Q: The target is dihydrofolate reductase from a Mycoplasmatota bacterium, and the binder is a 64-residue miniprotein. Which surface of the target does the binder cover?
Target sequence: MISIIVAISQNGVIGKGKELPWNYPEDLRYFKQVTSYHTVVMGRTTFEGIVSRLHQPLPNRHNVVVSKNPNWHYPNVTVVHDYQKFLKTPHPDEVFIIGGRNIYQEALPFAKRLYITHIHRHYEGDIYFPEVDFSQFRLIKETFCDEISFCVYERIDSN
Starting binder sequence: SERERLREELRAIKAELEALKDALRAMRERFKGSEEAEEVQEALQAAYRLQLEVKQIMVRNGFR

A: It covers a patch that mixes acid with aromatic and polar side chains. On the target, E131, D133, E142, D146 and E147 supply negative charge, F134, F144 and Y153 supply aromatic surface, and Q10, H118 and H120 add polar edges. The starting binder lays two helices over this patch. From helix 1, E18, K21, R25 and R28 reach the target. Helix 2 contributes a longer row, from Q41 to R60, and R64 follows in the loop beyond it. Every structure and every change in binding discussed here is computed by a model; none has been measured.

Q: Take the starting design as the parent. How does the combination E18V, R28Y and Q45K affect the predicted favourability of binding?

A: In the parent, E18 on helix 1 hydrogen-bonds to target Q10, R28 on the same helix forms a salt bridge with target D146, and Q45 on helix 2 packs against target F144. Predicted favourability goes down, by a lot, so the parent stays. The model finds no trustworthy pose for this candidate, so its new contacts can't be read. Losing the positive charge opposite D146 is a plausible cost, but three mutations arrive together and none can be blamed alone.

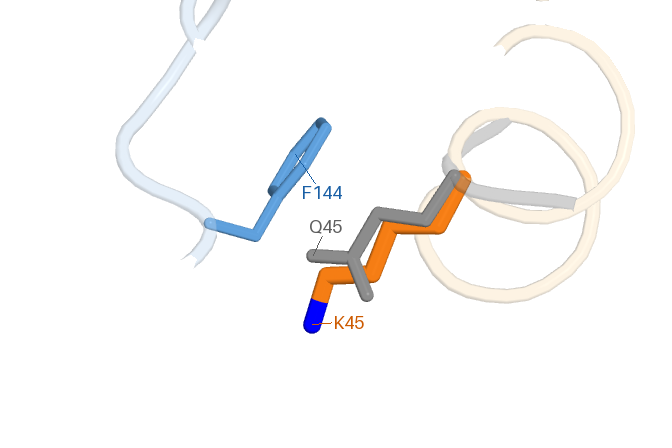
Q45K on the binder, with the old side chain in gray, the new one in orange and target residue F144 in blue. The close-ups each come from a single predicted structure, whose polar contacts are dashed; the text counts only contacts that most of the models share.

Q: Would a candidate with E18R and Q51N be predicted to bind more strongly or more weakly than the parent?

A: Both binder residues sit by target Q10: E18 hydrogen-bonds to it from helix 1, and Q51 packs against it from helix 2. The prediction is much weaker, and the parent is kept. With no reliable placement of the candidate, its contacts stay unknown. E18R reverses a charge and Q51N shortens a side chain, so either could disturb this polar corner, and the pair doesn't show which does.

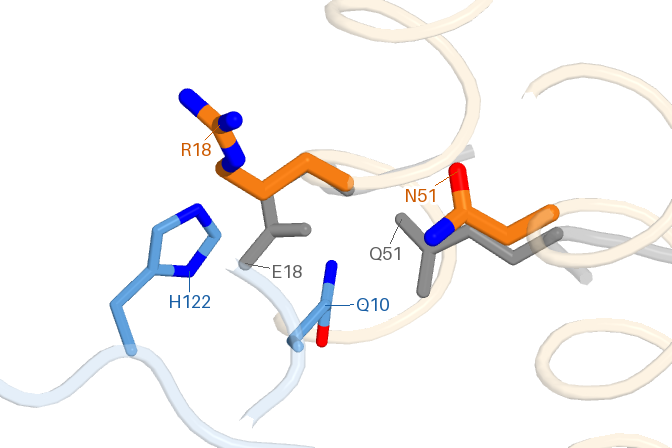
E18R and Q51N on the binder, near target residues Q10 and H122.

Q: Classify the predicted effect of R7K, K21M and Y48F together: enhancing, neutral or detrimental?

A: R7, on helix 1, has no steady contact with the target. K21, also on helix 1, hydrogen-bonds to Q10 and to the backbone of H120. Y48, on helix 2, packs against H120, F144 and E147. The predicted effect is strongly detrimental, and the parent is unchanged. The modelled complex is too uncertain to show what replaces those contacts. R7K and Y48F are mild swaps, while K21M gives up a charge, but the known contacts don't explain so large a drop.

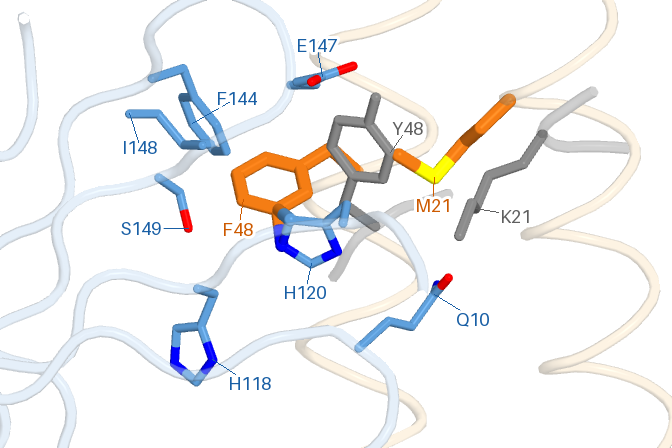
Y48F and K21M on the binder, among target residues including Q10, H120, F144 and E147.

Q: What happens to predicted favourability with Y48N alone?

A: Y48 is the helix 2 tyrosine that lies against target H120, F144 and E147. Predicted favourability is essentially unaffected, so Y48N isn't carried forward. N48 keeps only the packing on H120. Elsewhere, binder R25 and R28 each gain a salt bridge with E147, and Q51 gains a hydrogen bond to Q10. These new polar contacts probably offset the lost packing.

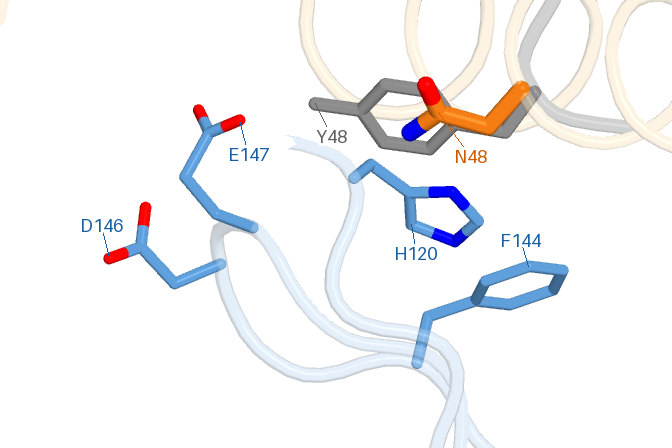
Y48N on the binder, facing target residues H120, F144, D146 and E147.

Q: Is the R28Y candidate predicted to be stronger or weaker than the parent?

A: R28 on helix 1 pairs its positive charge with the negative charge of target D146. The candidate is predicted to be much weaker, and the parent keeps its arginine. No dependable pose emerges for Y28. This time the mutation stands alone, so the loss belongs to it: tyrosine is neutral and can't replace the salt bridge, which is the likely reason.

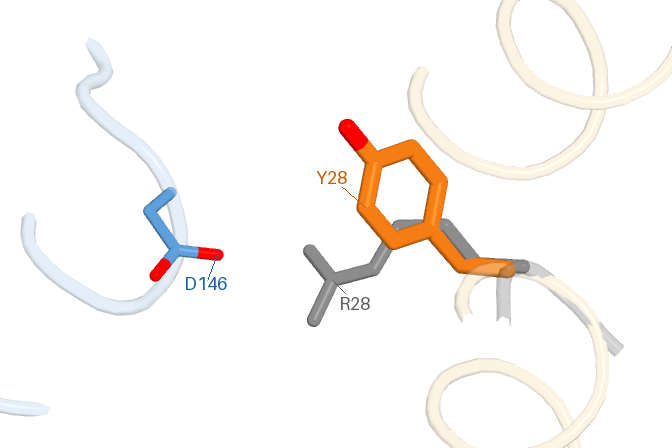
R28Y on the binder, laid onto the earlier design's pose beside target residue D146.

Q: How would you classify L52V, Q56E and V59T, all on helix 2, in predicted interface affinity?

A: L52 packs on target H118 and H120. Q56 packs on F134 and hydrogen-bonds to it and to the backbone of V132. V59 only grazes E131, V132 and D133. The prediction is detrimental, and the parent remains. The candidate's own contacts can't be resolved with confidence. Q56E brings a negative charge to a region that already holds target D133, so repulsion may contribute, but the three mutations are not separated.

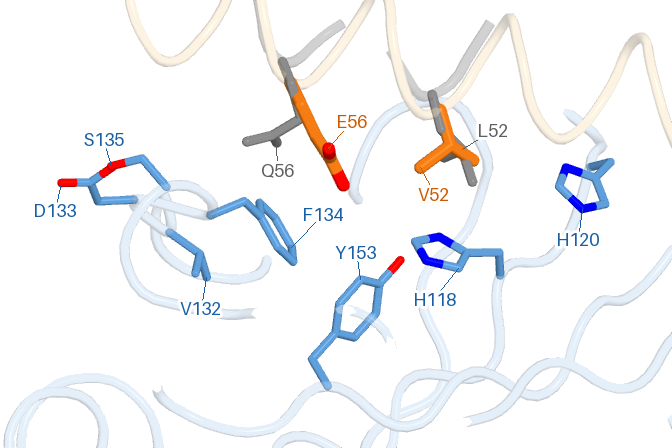
Q56E and L52V on the binder, near target residues including H118, H120, V132, D133 and F134.

Q: And E18N by itself: does predicted binding become more or less favourable?

A: The parent's E18 reaches from helix 1 to hydrogen-bond with target Q10. Predicted favourability goes down, clearly though not drastically, so glutamate stays. The model doesn't give a firm position for N18. Asparagine is still polar, but it is shorter and uncharged, and it may fail to keep the contact with Q10.

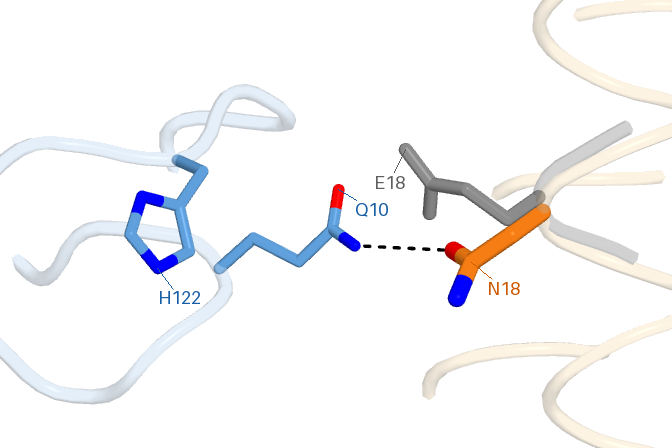
E18N on the binder, near target residues Q10 and H122.

Q: Would Q41L with R60A make a stronger or a weaker candidate?

A: Both are on helix 2. Q41 hydrogen-bonds to the backbone of target D146, and R60 packs on target D133. The candidate is predicted to be stronger, and both mutations are carried into the new parent. L41 and A60 themselves make only slight contact, with D146 and D133 respectively. Meanwhile R25 and R28 gain salt bridges with E147, and L44 now packs on E147. Those two salt bridges also appear with Y48N, without a predicted gain, so they aren't a full explanation. Nor can the improvement be divided between the two mutations.

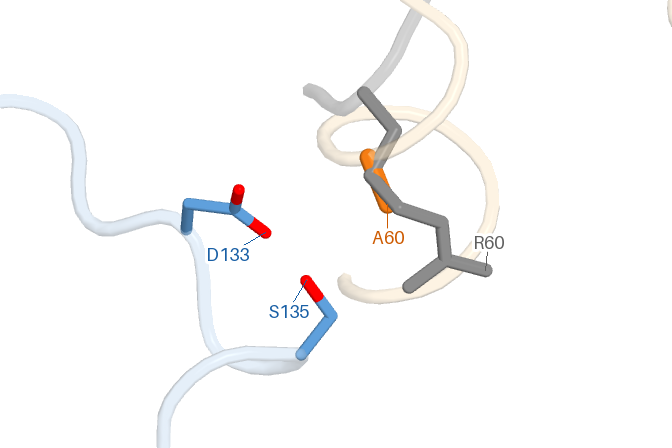
R60A on the binder, near target residues D133 and S135.

Q: With L41 and A60 in the parent, is Y48L enhancing, neutral or detrimental?

A: Here Y48 packs on target H120, F144 and E147, and also hydrogen-bonds to E147. The mutation is predicted to be enhancing, and L48 joins the parent. Leucine keeps the packing on all three target residues and drops only the hydrogen bond. A plain hydrophobic side chain probably suits this spot, since it keeps the contact without having to bury a hydroxyl group.

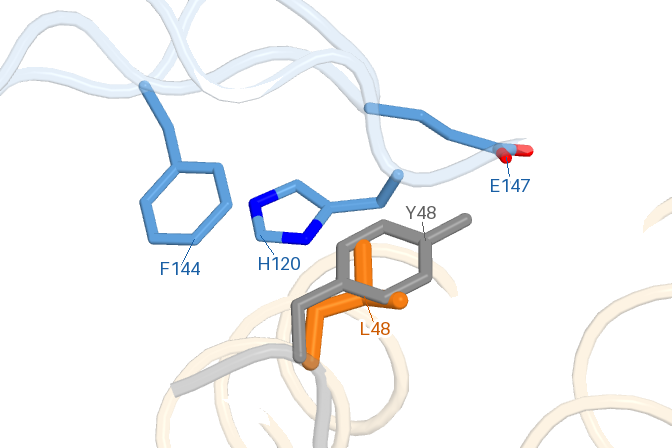
Y48L on the binder, against target residues H120, F144 and E147.

Q: How do E8R, K21I and Q51R together change predicted favourability?

A: On helix 1, E8 has no steady contact with the target, while K21 hydrogen-bonds to Q10. On helix 2, Q51 makes only light contact with Q10. Predicted favourability goes up, and all three mutations enter the parent. R51 now packs on Q10 and hydrogen-bonds to the backbone of H120, and R49 additionally packs on F144. I21 gives up its predecessor's hydrogen bond, and R8 still touches nothing steadily. The longer, charged R51 is the likeliest contributor, though the three are never tested apart.

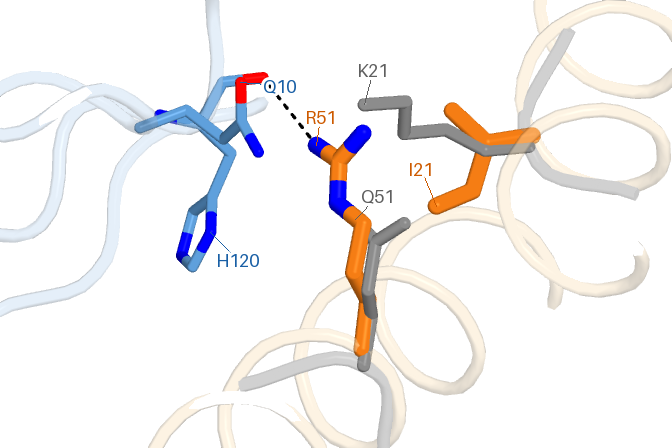
Q51R and K21I on the binder, near target residues Q10 and H120.

Q: Does K55N give a stronger or a weaker candidate?

A: K55 on helix 2 hydrogen-bonds to the backbone of target Q10. Neither: the candidate is predicted to be equivalent, and the parent keeps lysine. N55 is shorter and only brushes Q10, but binder R64 gains a salt bridge with target E131. That new charge pair may make up for the lost hydrogen bond.

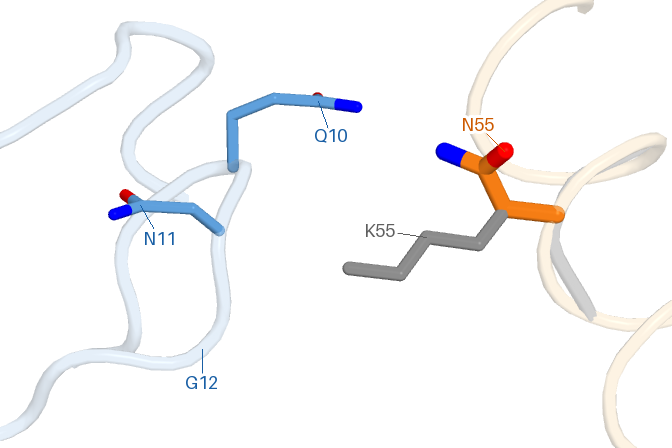
K55N on the binder, near target residues Q10, N11 and G12.

Q: What class fits R25K with R49Q?

A: R25 on helix 1 is busy: it hydrogen-bonds to the backbone of target H120, forms a salt bridge with E147 and packs on R121, despite the like charge there. R49 on helix 2 packs on E142 and F144 and forms a salt bridge with E142. The pair is predicted to be severely detrimental, so both arginines stay. The candidate has no pose worth interpreting. R49Q removes the positive charge opposite E142, a likely cost, while R25K keeps its charge. The share due to each is unknown.

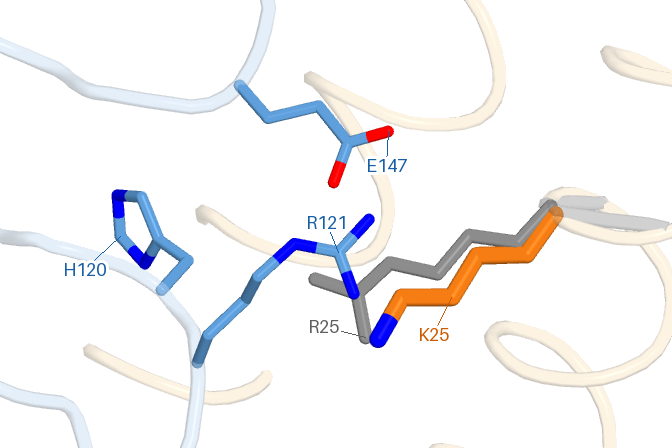
R25K on the binder, laid onto the earlier design's pose near target residues H120, R121 and E147.

Q: If R25K comes instead with Q45P and A60Q, is binding predicted to be more favourable?

A: R25 has the contacts just described. Q45 packs on target F144 and hydrogen-bonds to the backbone of D146, and A60 lies close to D133 and S135 without much contact. Predicted favourability drops sharply, and the parent stands. Once more the model can't place the candidate securely. Proline tends to break helices, and position 45 is within helix 2, so Q45P is a strong suspect, but the combination doesn't prove it.

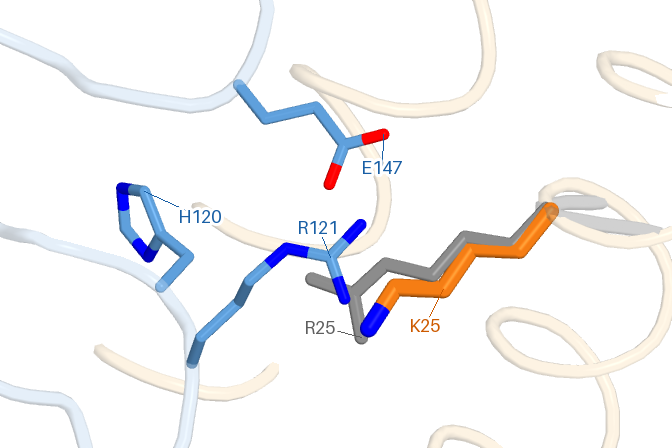
R25K on the binder, laid onto the earlier design's pose with target residues H120, R121 and E147.

Q: Would R25L, R28Q and L41H make the candidate stronger or weaker?

A: R25 holds the H120 backbone, R121 and E147; R28 forms salt bridges with D146 and E147; and L41 packs on D146. The candidate is predicted to be far weaker, and none of its mutations is kept. Its binding pose is unresolved. R25L and R28Q together remove two positive charges facing D146 and E147, which probably hurts, although L41H could add to the damage.

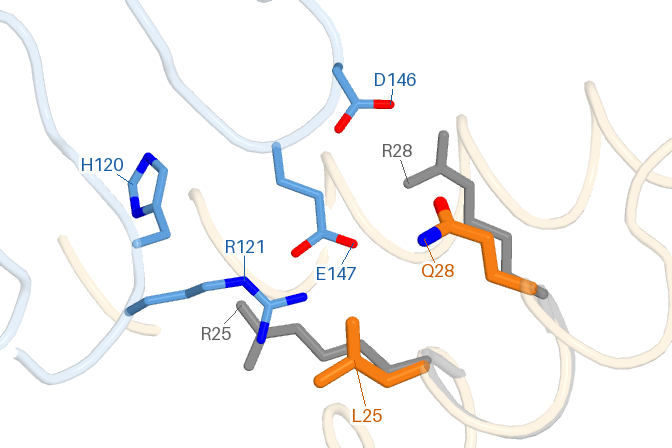
R25L and R28Q on the binder, laid onto the earlier design's pose near target residues H120, R121, D146 and E147.

Q: Classify Q45R, L48F and R51N, all on helix 2.

A: Q45 packs on target F144 and hydrogen-bonds to the D146 backbone. L48 packs on H120, F144 and E147, and R51 packs on Q10 and hydrogen-bonds to the H120 backbone. Together they are predicted to be detrimental, and the parent is retained. R45 preserves both of its predecessor's contacts. F48 loses F144, N51 barely reaches Q10, and R49 loses its packing on E142 and F144. The shorter, neutral N51 probably accounts for part of the loss, but the mutations can't be ranked.

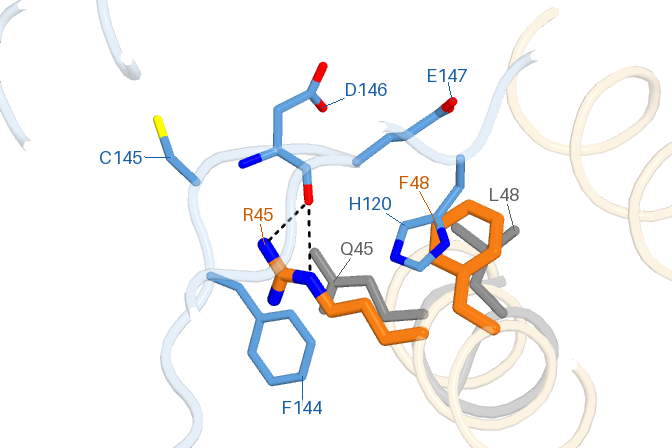
L48F and Q45R on the binder, near target residues H120, F144, C145, D146 and E147.

Q: What does L41Y do to predicted favourability?

A: L41 packs on target D146 from helix 2. Predicted favourability goes down, so leucine stays. Y41 still packs on D146 and even adds a hydrogen bond to its backbone. However, R28 loses its salt bridge with E147, Q45 loses its hydrogen bond to the D146 backbone, and R25 trades packing on R121 for packing on E147. The bulkier tyrosine probably disturbs its neighbours more than its own new contact repays.

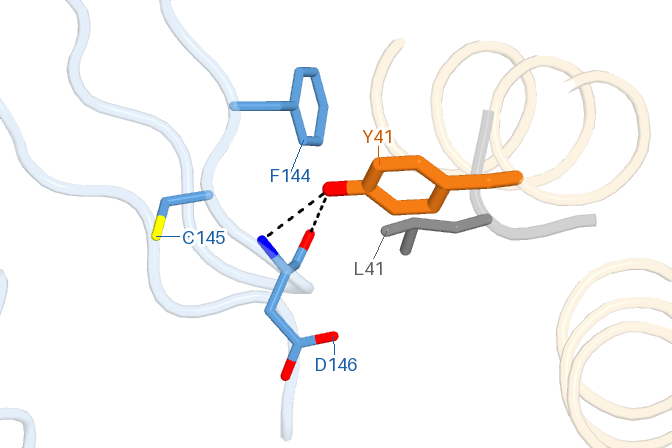
L41Y on the binder, near target residues F144, C145 and D146.

Q: Is K14R with A19E stronger or weaker than the parent?

A: Both positions are on helix 1, and neither has a steady contact with the target. Neither, by the prediction: the candidate looks equivalent, and the parent is unchanged. R14 and E19 don't gain steady contacts either, which fits the lack of effect.

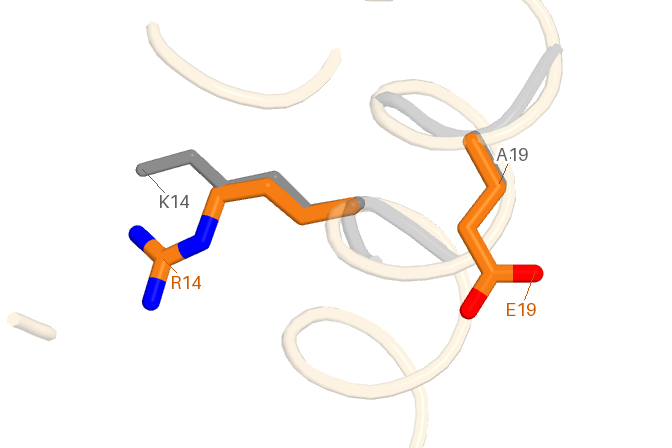
K14R and A19E on the binder, with no target residue close enough to be drawn.

Q: Which design is best overall, and what does it carry?

A: The best is the parent that emerges from E8R, K21I and Q51R, added to Q41L, R60A and Y48L. It is predicted to bind far better than the starting design, and its modelled interface is confident.
Final binder sequence: SERERLRRELRAIKAELEALIDALRAMRERFKGSEEAEEVLEALQAALRLRLEVKQIMVANGFR

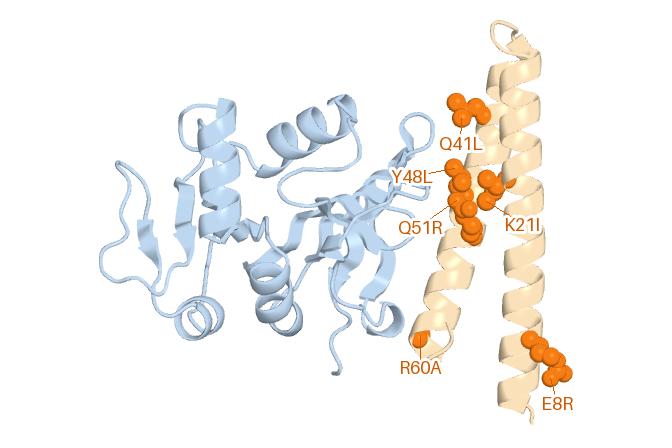
The whole final complex, with the target in pale blue, the binder in pale orange and the side chains that differ from the start as orange spheres.

Q: So what does this target want from a binder?

A: The predictions favor positive charge opposite the acidic residues. R28, facing D146 and E147, has the clearest support, because R28Y alone is costly. R25, by E147, and R49, by E142, look worth keeping as arginines, but they are only ever changed in combinations.

Between those charges, the middle of helix 2 favors compact hydrophobic side chains. L48 against H120, F144 and E147 is backed by a single mutation from tyrosine. L41 beside D146 does better than tyrosine, though its gain over glutamine arrives together with R60A. At position 45, glutamine is the safe choice: lysine, proline and arginine all appear in losing candidates, but never alone.

Near Q10 and H120, a long, positively charged R51 looks useful, again with the doubt of a shared trial. K55 is more forgiving, since asparagine is predicted to do equally well. E18 matters in the starting design, but it has no listed contact in the final interface, so its value there is uncertain. L52, Q56 and V59 are best left alone until their mutations are tested separately.

What to avoid, then, is stripping arginines from the acidic patch, putting a bulky aromatic at position 41, or counting new hydrogen bonds without checking what the neighbours lose. Whether any of these designs really binds remains unknown.